# Reading a nanobody interface on acyl carrier protein

Target, acyl carrier protein: MGIEEERYDANLDRVKKIVCDRLELDEDEVTLTSLFHEEHGSDSLQSIEILAALEADFDIEIDQSQLPRMVNVKGVYEVVAETIGW

Starting nanobody (VHH): QVQLQESGGGLVQPGGSLRLSCAASGFIALFVIESWVRQAPGEGREWVSSIMKSKQGPYYADSVKGRFTIARDNVKNTLYLLMDSLKSDDTAVYYCAKNNVTSYHALDYIYWGQGTQVTVSS

The two are predicted to dock like this:
């Protein structure tokens, strides 16, 4: 595995941990593409809470226009990665 | 414990306006998010708007942008939702919610109000 692939796995794992902690889900229950609302029962406010948790953990600002993308772990990762510059 | 109470709901005609209030009493906790959430009959809760303590401006659901305004009065410790150009689709029970969010979810808390009914009908 290349260095960039290992960095991707570590960053993804950190994002997944934050999301699963906020949704009170085991990481084994969640895939990259499983939808928070439809498959895991998240509510509308939890999207804002996840955004706030990511901002606190990574010390970043995420624009609210990104909320529609933050519907699964993959989408959240992409938003964070684009914001930080991974 | 913190207690939240909404008021200002009622029956209004389409195109009308209402101002909802959410008064907080009890121990003053640190909140980083203050929100309005609504629930129509037979549906799940729908986020409407939030203010985050450290953010530049408020956030709105697309369905209410340009019609609703969230505001906070720090002197009265009251959160407001100014609703203009009301539509039948806005009929719901409106709840205020206040919470913190930290790096350690186990230290987070959220408080909900009892809700206030808004009915928009011709």
């Amino acid at each position: 595995m290349g260095i960039e692939e290992e960095r991707y796995d570590a960053n993804l794992d950190r994002v997944k941990k934050i999301v699963c902690d906020r949704l009170e889900l085991d990481e084994d229950e969640v895939t990259l593409t499983s939808l928070f609302h439809e498959e895991h029962g998240s509510d509308s406010l939890q999207s804002i809470e996840i955004l706030a948790a990511l901002e606190a953990d990574f010390d970043i600002e995420i624009d609210q226009s990104q909320l529609p993308r933050m519907v699964n772990v993959k989408g959240v990762y992409e938003v964070v990665a684009e914001t930080i510059g991974w | 414990q913190v207690q939240l109470q909404e008021s200002g709901g009622g029956l209004v005609q389409p195109g009308g306006s209402l101002r909802l209030s959410c008064a907080a009493s009890g121990f003053i906790a640190l909140f980083v998010i203050e929100s309005w959430v609504r629930q129509a009959p037979g549906e799940g809760r729908e986020w409407v708007s939030s203010i985050m303590k450290s953010k530049q401006g408020p956030y709105y659901a697309d369905s209410v942008k340009g019609r609703f305004t969230i505001a906070r009065d720090n002197v009265k410790n009251t959160l407001y939702l100014l609703m203009d150009s009301l539509k039948s689709d806005d009929t719901a029970v409106y709840y205020c919610a206040k919470n913190n969010v930290t790096s350690y979810h186990a230290l987070d808390y959220i408080y909900w109000g009892q809700g206030t009914q808004v009915t928009v009908s011709s």

The site is mostly helical. The target offers a nonpolar patch (Leu45, Ile48, Leu51, Ala52, Ala53, Ala56), with charged Arg22, Glu49, Glu55 and Asp57 around it and the Ile62 to Gln64 stretch alongside. Numbering is sequential along each chain and follows no antibody scheme.

All structures and outcomes here are computed, and none has been checked by experiment. Each round applies one or two swaps to the current lead, meaning the best design so far.

## CDR2 and CDR3 on the helical face

Round 1 makes S50F in CDR2, where binder Ser50 only grazes target Ile48. Predicted binding is weaker, and the starting design stays. The variant has no reliable pose, so there are no contacts to read, though a ring may be too bulky here.

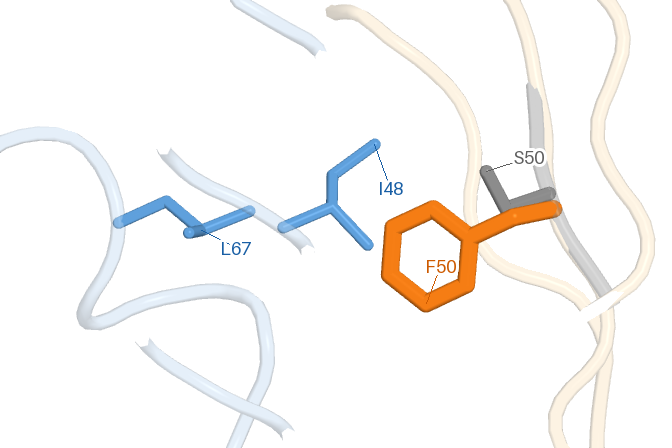
S50F near target Ile48 and Leu67, with the old side chain gray, the new one orange and target residues blue. The close-ups each come from a single predicted structure, whose polar contacts are dashed; the text goes by what most predictions agree on, which may be fewer bonds.

Round 2 is Y59L+D108I. In CDR2, Tyr59 rests against target Gln64, while in CDR3, Asp108 forms a salt bridge with target Arg22. Predicted binding is much stronger, and this becomes the current lead.

Leu59 keeps target Gln64 and adds Ile48, while Ile108 lies against target Arg22, Glu49 and Ala53. Elsewhere, binder Trp47 reaches target Leu45, binder Ala106 meets target Asp57, and the backbone of binder Gly57 hydrogen-bonds to target Gln64. Better nonpolar packing probably outweighs the lost salt bridge, since even Arg and Glu have carbon stems to lean on. This round cannot divide the credit between the swaps.

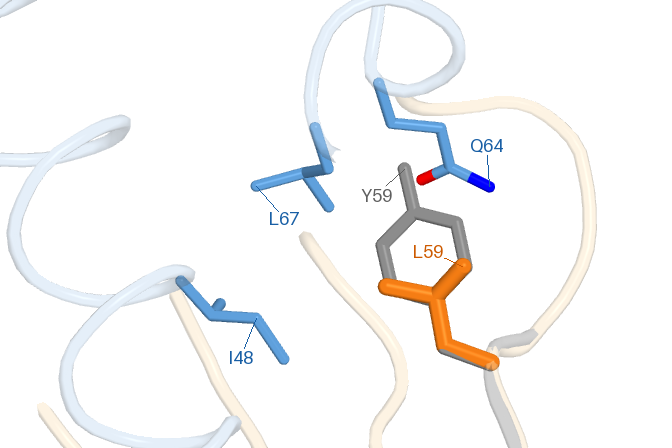
Y59L with target Ile48, Gln64 and Leu67, the old binder superimposed on the new pose.

Round 3 tries L59F+A106S. Binder Leu59 contacts target Ile48 and Gln64, and binder Ala106 contacts target Ala53 and Asp57. The pair is far inferior by the score. Phe59 adds target Leu67, but Ser106 only skims the surface, and binder Lys55 loses its bonds to target Glu55 and Ile62. The ring may displace CDR2, or the hydroxyl may loosen CDR3.

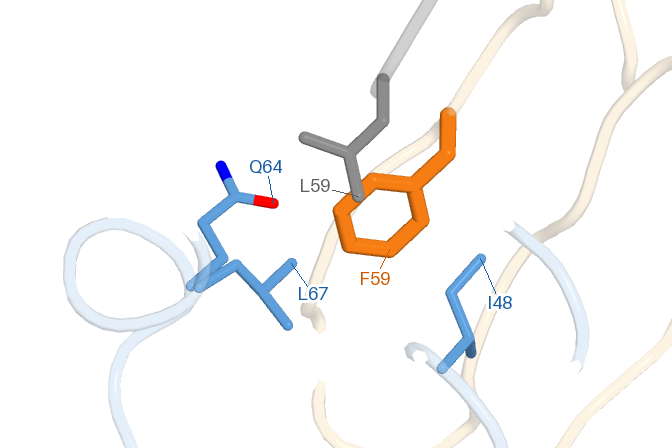
L59F beside target Ile48, Gln64 and Leu67.

Round 4 is M52Y+T102I. Binder Met52 in CDR2 sits on target Ile48, and Thr102 in CDR3 just brushes target Ala56. The variant underperforms in silico. Tyr52 covers target Ile48, Leu51, Ala52 and Glu55 and hydrogen-bonds to the last, while Ile102 finds no lasting partner. Binder Lys55 and Ala106 lose their links to target Ile62 and Asp57 respectively, but new salt bridges also form, so the contacts do not readily explain the result.

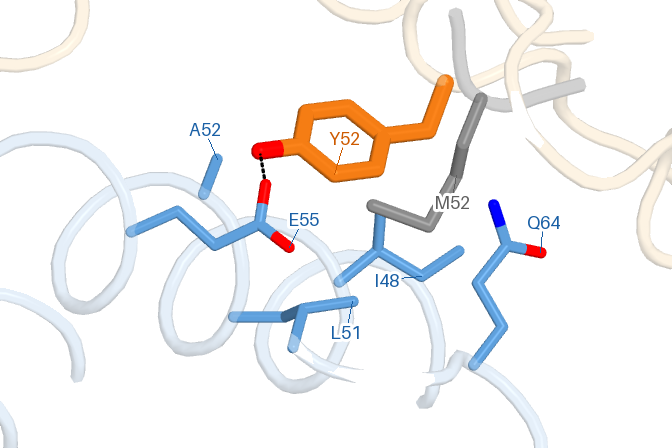
M52Y among target Ile48, Leu51, Ala52, Glu55 and Gln64.

## Around target Ile48, Glu49 and Arg22

Round 5 makes I110R in CDR3, where Ile110 lightly touches target Leu45 and Glu49. Predicted binding is much weaker. Arg110 forms a salt bridge with target Glu49, but binder Gly57 loses its backbone bond to target Gln64. Even on an acidic target, stripping water from a charge near a nonpolar patch may cost more than the ion pair returns.

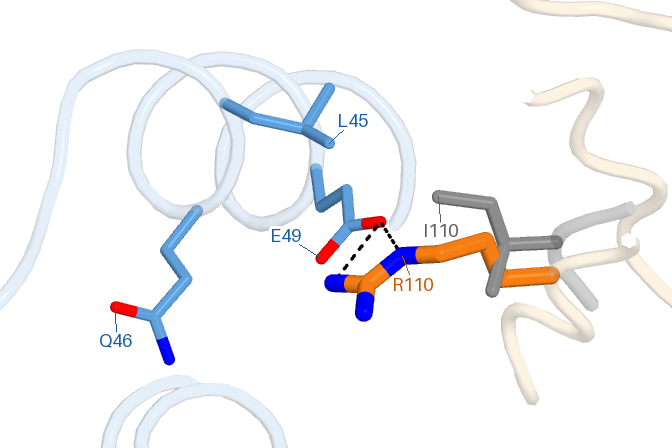
I110R with target Leu45, Gln46 and Glu49.

Round 6 tries S50D, at a binder serine in marginal contact with target Leu45 and Ile48. By the score it is far inferior, and the complex cannot be placed with confidence. A carboxylate is probably unwelcome beside those nonpolar residues. Together with S50F, this suggests a position suited to something small and uncharged.

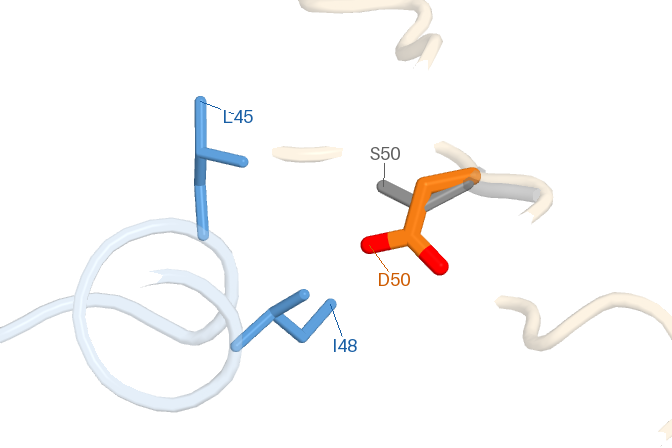
S50D near target Leu45 and Ile48, the variant overlaid on the earlier design's pose.

Round 7 is I108S, replacing the binder side chain that lies against target Arg22, Glu49 and Ala53. It underperforms badly in silico. Ser108 retains only a faint touch on target Arg22, and binder Gly57 and Ala106 lose the contacts gained in round 2. This single swap shows that Ile108 matters to the prediction, probably through its nonpolar bulk.

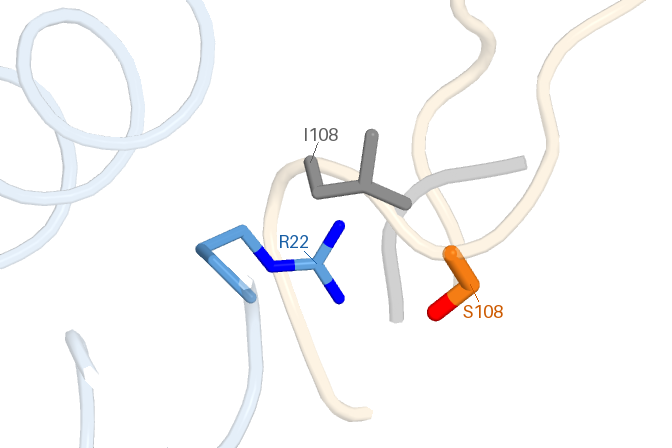
I108S beside target Arg22, the old binder superimposed on the new pose.

Round 8 combines I33R+K55V. Ile33 in CDR1 covers target Ile48, Glu49 and Ala52. Lys55 in CDR2 pairs with target Glu55, hydrogen-bonds to the target's Ile62 backbone and leans on its Gln64. Predicted binding is far weaker, and no dependable pose emerges. A charge on the nonpolar patch or the removal of polar bonds could each be responsible.

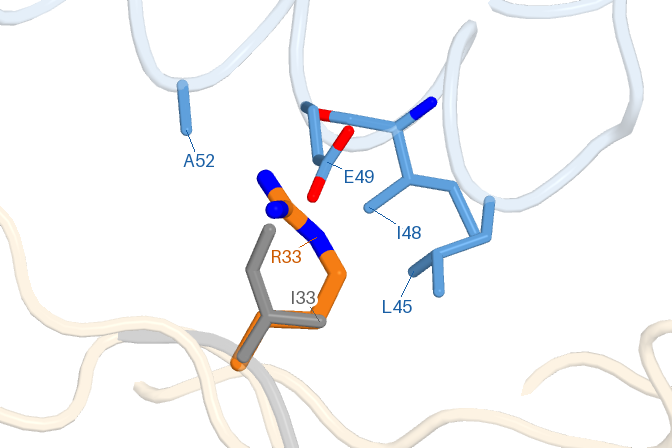
I33R near target Leu45, Ile48, Glu49 and Ala52, the variant overlaid on the earlier design's pose.

Round 9 makes I108E, again at the binder's contact with target Arg22, Glu49 and Ala53. The result is far inferior by the score. Glu108 restores a salt bridge to target Arg22 but gives up the packing, and binder Met52 and Leu59 both come off target Ile48. Shape seems to count for more here than charge pairing.

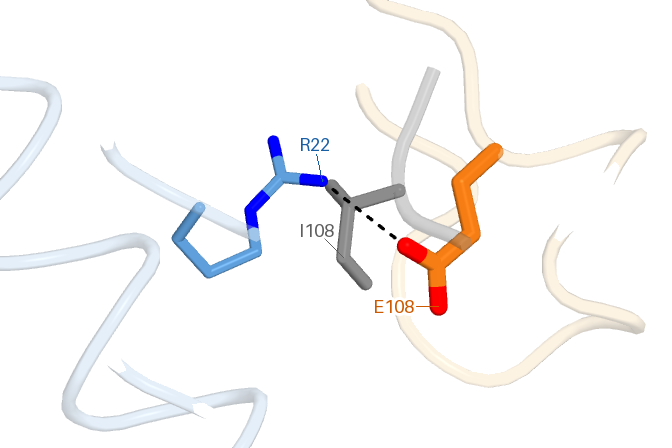
I108E beside target Arg22, the old binder superimposed on the new pose.

## The Gln64 edge and the alanine patch

Round 10 is K55Q, at the binder lysine that engages target Glu55, Ile62 and Gln64. It outperforms the current lead in silico and is carried forward with Y59L+D108I.

Gln55 hydrogen-bonds to the backbone of target Ile62 and Gln64 and nestles against Asp63 and Gln64. The salt bridge goes, but binder Ser54 now hydrogen-bonds to target Glu55. An amide can both donate and accept hydrogen bonds, which probably suits exposed backbone better than lysine, a donor only.

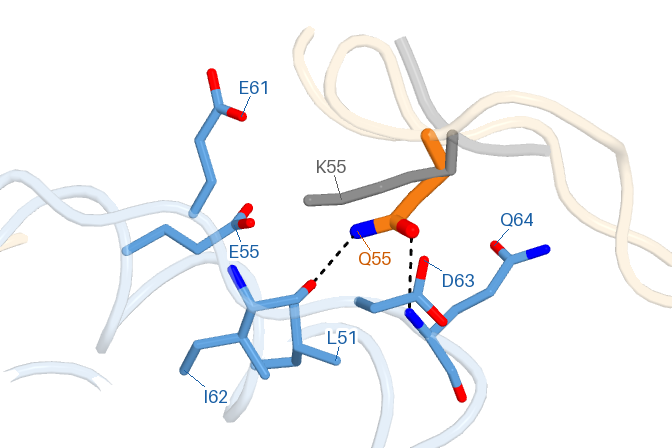
K55Q with target Glu55, Ile62, Asp63 and Gln64.

Round 11 applies L59T to the new lead, whose Leu59 spans target Ile48 and Gln64. Predicted binding is weaker. Thr59 hardly reaches either, and binder Met52 trades target Leu51 for Gln64. Threonine is likely too short and polar to fill the space.

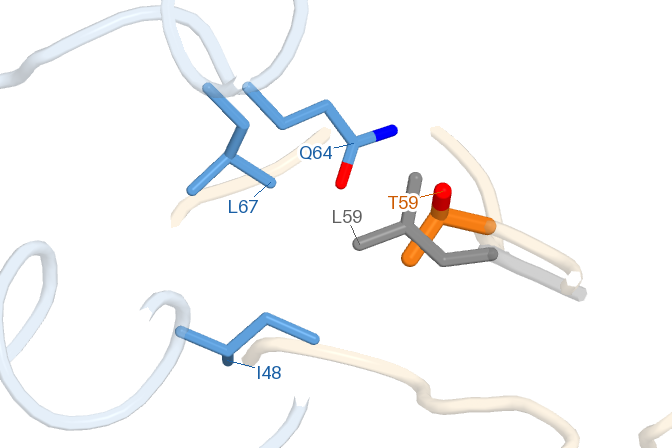
L59T beside target Ile48, Gln64 and Leu67.

Round 12 tries M52D+I108W. In the current lead, Met52 rests on target Ile48 and Leu51, while Ile108 contacts target Arg22, Ala52 and Ala53 and makes a backbone hydrogen bond to that arginine. The variant is far inferior by the score, and its pose is uncertain. A buried carboxylate and an oversized ring are both plausible causes, and this round cannot separate them.

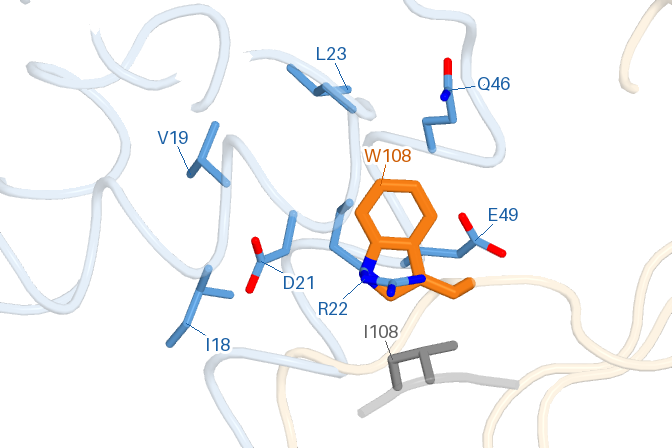
I108W near target Arg22, Leu23, Gln46 and Glu49, the variant overlaid on the earlier design's pose.

Round 13 is L59V+T102N. Binder Leu59 lies against target Ile48 and Gln64, whereas binder Thr102 has no persistent contact. This pair underperforms in silico. Val59 keeps target Gln64 but loses Ile48, and Asn102 stays unengaged. The resemblance to L59T suggests a lack of reach, though an effect of T102N cannot be excluded.

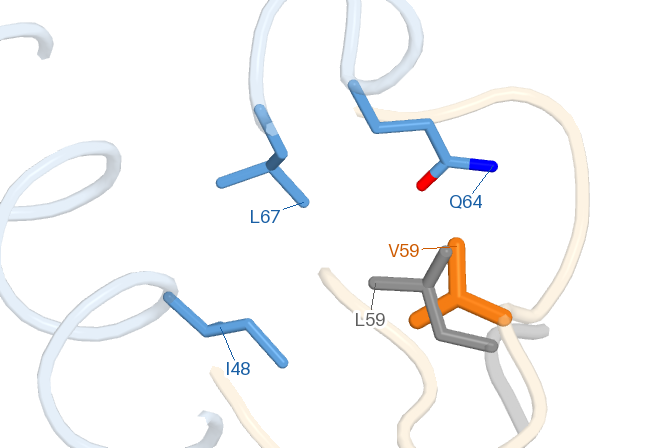
L59V with target Ile48, Gln64 and Leu67.

Round 14 makes A106V+I108T in CDR3. Ala106 sits on target Ala56 and Asp57, and Ile108 on target Arg22, Ala52 and Ala53. Predicted binding comes out much weaker. Val106 holds no stable contact and Thr108 merely grazes target Arg22, which binder Leu107 takes over. The loop appears to shift away from the target's alanines. That fits the I108S result, but the valine may contribute too.

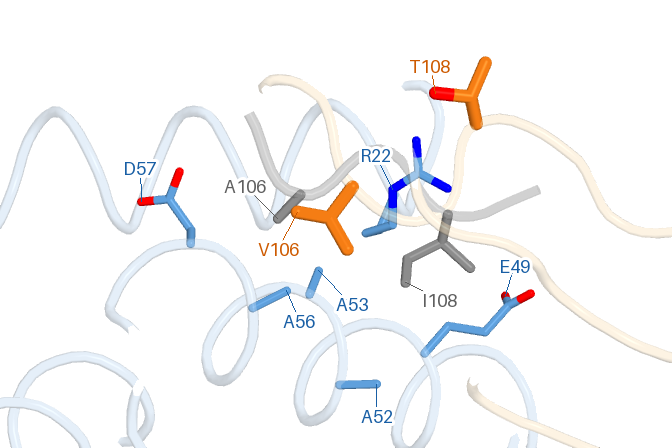
A106V+I108T with target Arg22, Ala52, Ala53, Ala56 and Asp57.

Round 15 tries G57L in CDR2, where Gly57 bonds to target Gln64 through its backbone. Predicted binding is essentially unchanged, so the current lead keeps glycine. Leu57 makes the same bond, which probably explains the tolerance. Added contacts from binder Met52 to target Ala52 and binder Leu59 to target Leu67 bring no clear benefit.

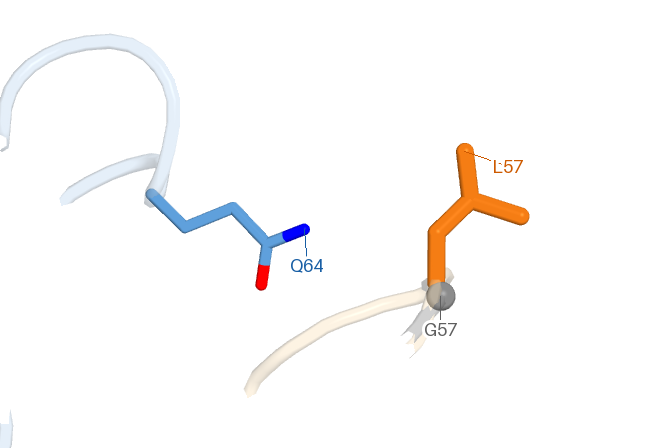
G57L next to target Gln64.

## CDR1 and the helical face

Round 16 is I33T, at the binder residue covering target Ile48, Glu49 and Ala52. It underperforms by a wide margin in silico. Thr33 only brushes target Ile48 and Ala52, and the hydrogen bonds from binder Asn99 to target Glu49 and binder Gly57 to target Gln64 disappear. Threonine keeps the branching but has less nonpolar surface, so that surface probably helps seat the other loops.

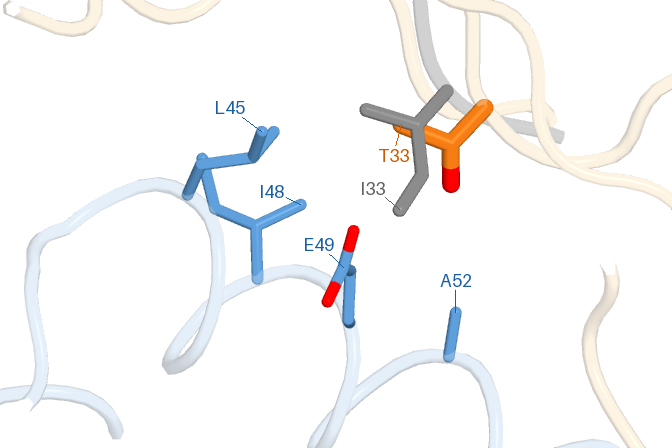
I33T among target Leu45, Ile48, Glu49 and Ala52.

Round 17 combines F31R+A106G. Phe31 in CDR1 has no consistent partner, and binder Ala106 rests on target Ala56 and Asp57. The variant is inferior by the score. Arg31 lies along target Glu55 and Ala56 and forms a salt bridge with target Asp59. However, Gly106 makes only glancing contacts, and binder Ile108 loses its backbone bond to target Arg22. A looser CDR3 may outweigh the new bridge, although neither swap is tested alone.

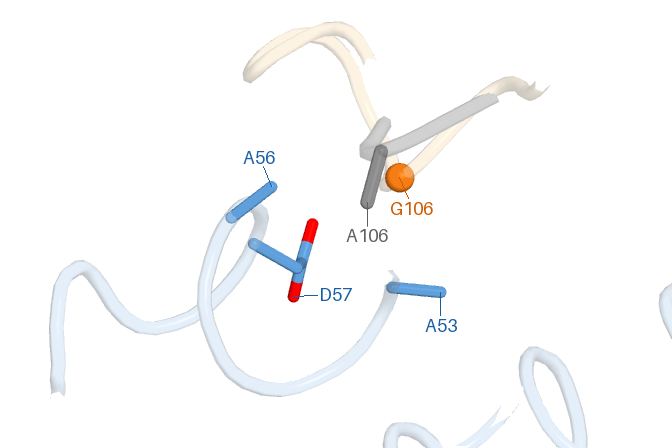
A106G beside target Ala53, Ala56 and Asp57.

## What the site wants from a binder

The best design overall is Y59L+D108I+K55Q, with much stronger predicted binding than the start and a confidently modelled interface.

Final sequence: QVQLQESGGGLVQPGGSLRLSCAASGFIALFVIESWVRQAPGEGREWVSSIMKSQQGPLYADSVKGRFTIARDNVKNTLYLLMDSLKSDDTAVYYCAKNNVTSYHALIYIYWGQGTQVTVSS

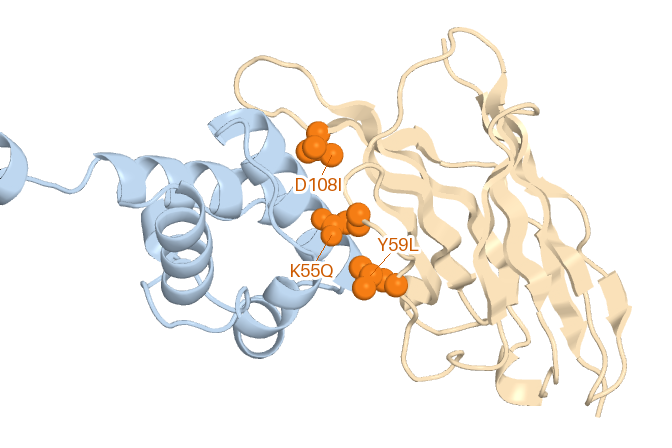
The whole final complex, target pale blue and binder pale orange, with side chains that differ from the start as orange spheres.

The predictions favor medium-sized aliphatic side chains on the helical face: binder Ile33 over target Ile48 and Ala52, binder Leu59 reaching target Ile48 and Gln64, and binder Ile108 against target Arg22, Ala52 and Ala53. The binder's Trp47, Met52, Val101 and Ala106 complete that surface, though none is changed on its own.

At the edges, they favor neutral hydrogen bonding, above all from binder Gln55 to the target backbone at Ile62 and Gln64. Binder Ser54 and Asn99 meet target Glu55 and Glu49 respectively. Binder position 57 works through its backbone and tolerates leucine, while position 50 fares better as serine than as a ring or an acid.

The predictions argue against shorter, polar replacements at binder positions 33, 59 and 108, and against charges at 50, 108 or 110. A new salt bridge is a poor guide on this target, since several variants gain one and still have weaker predicted binding.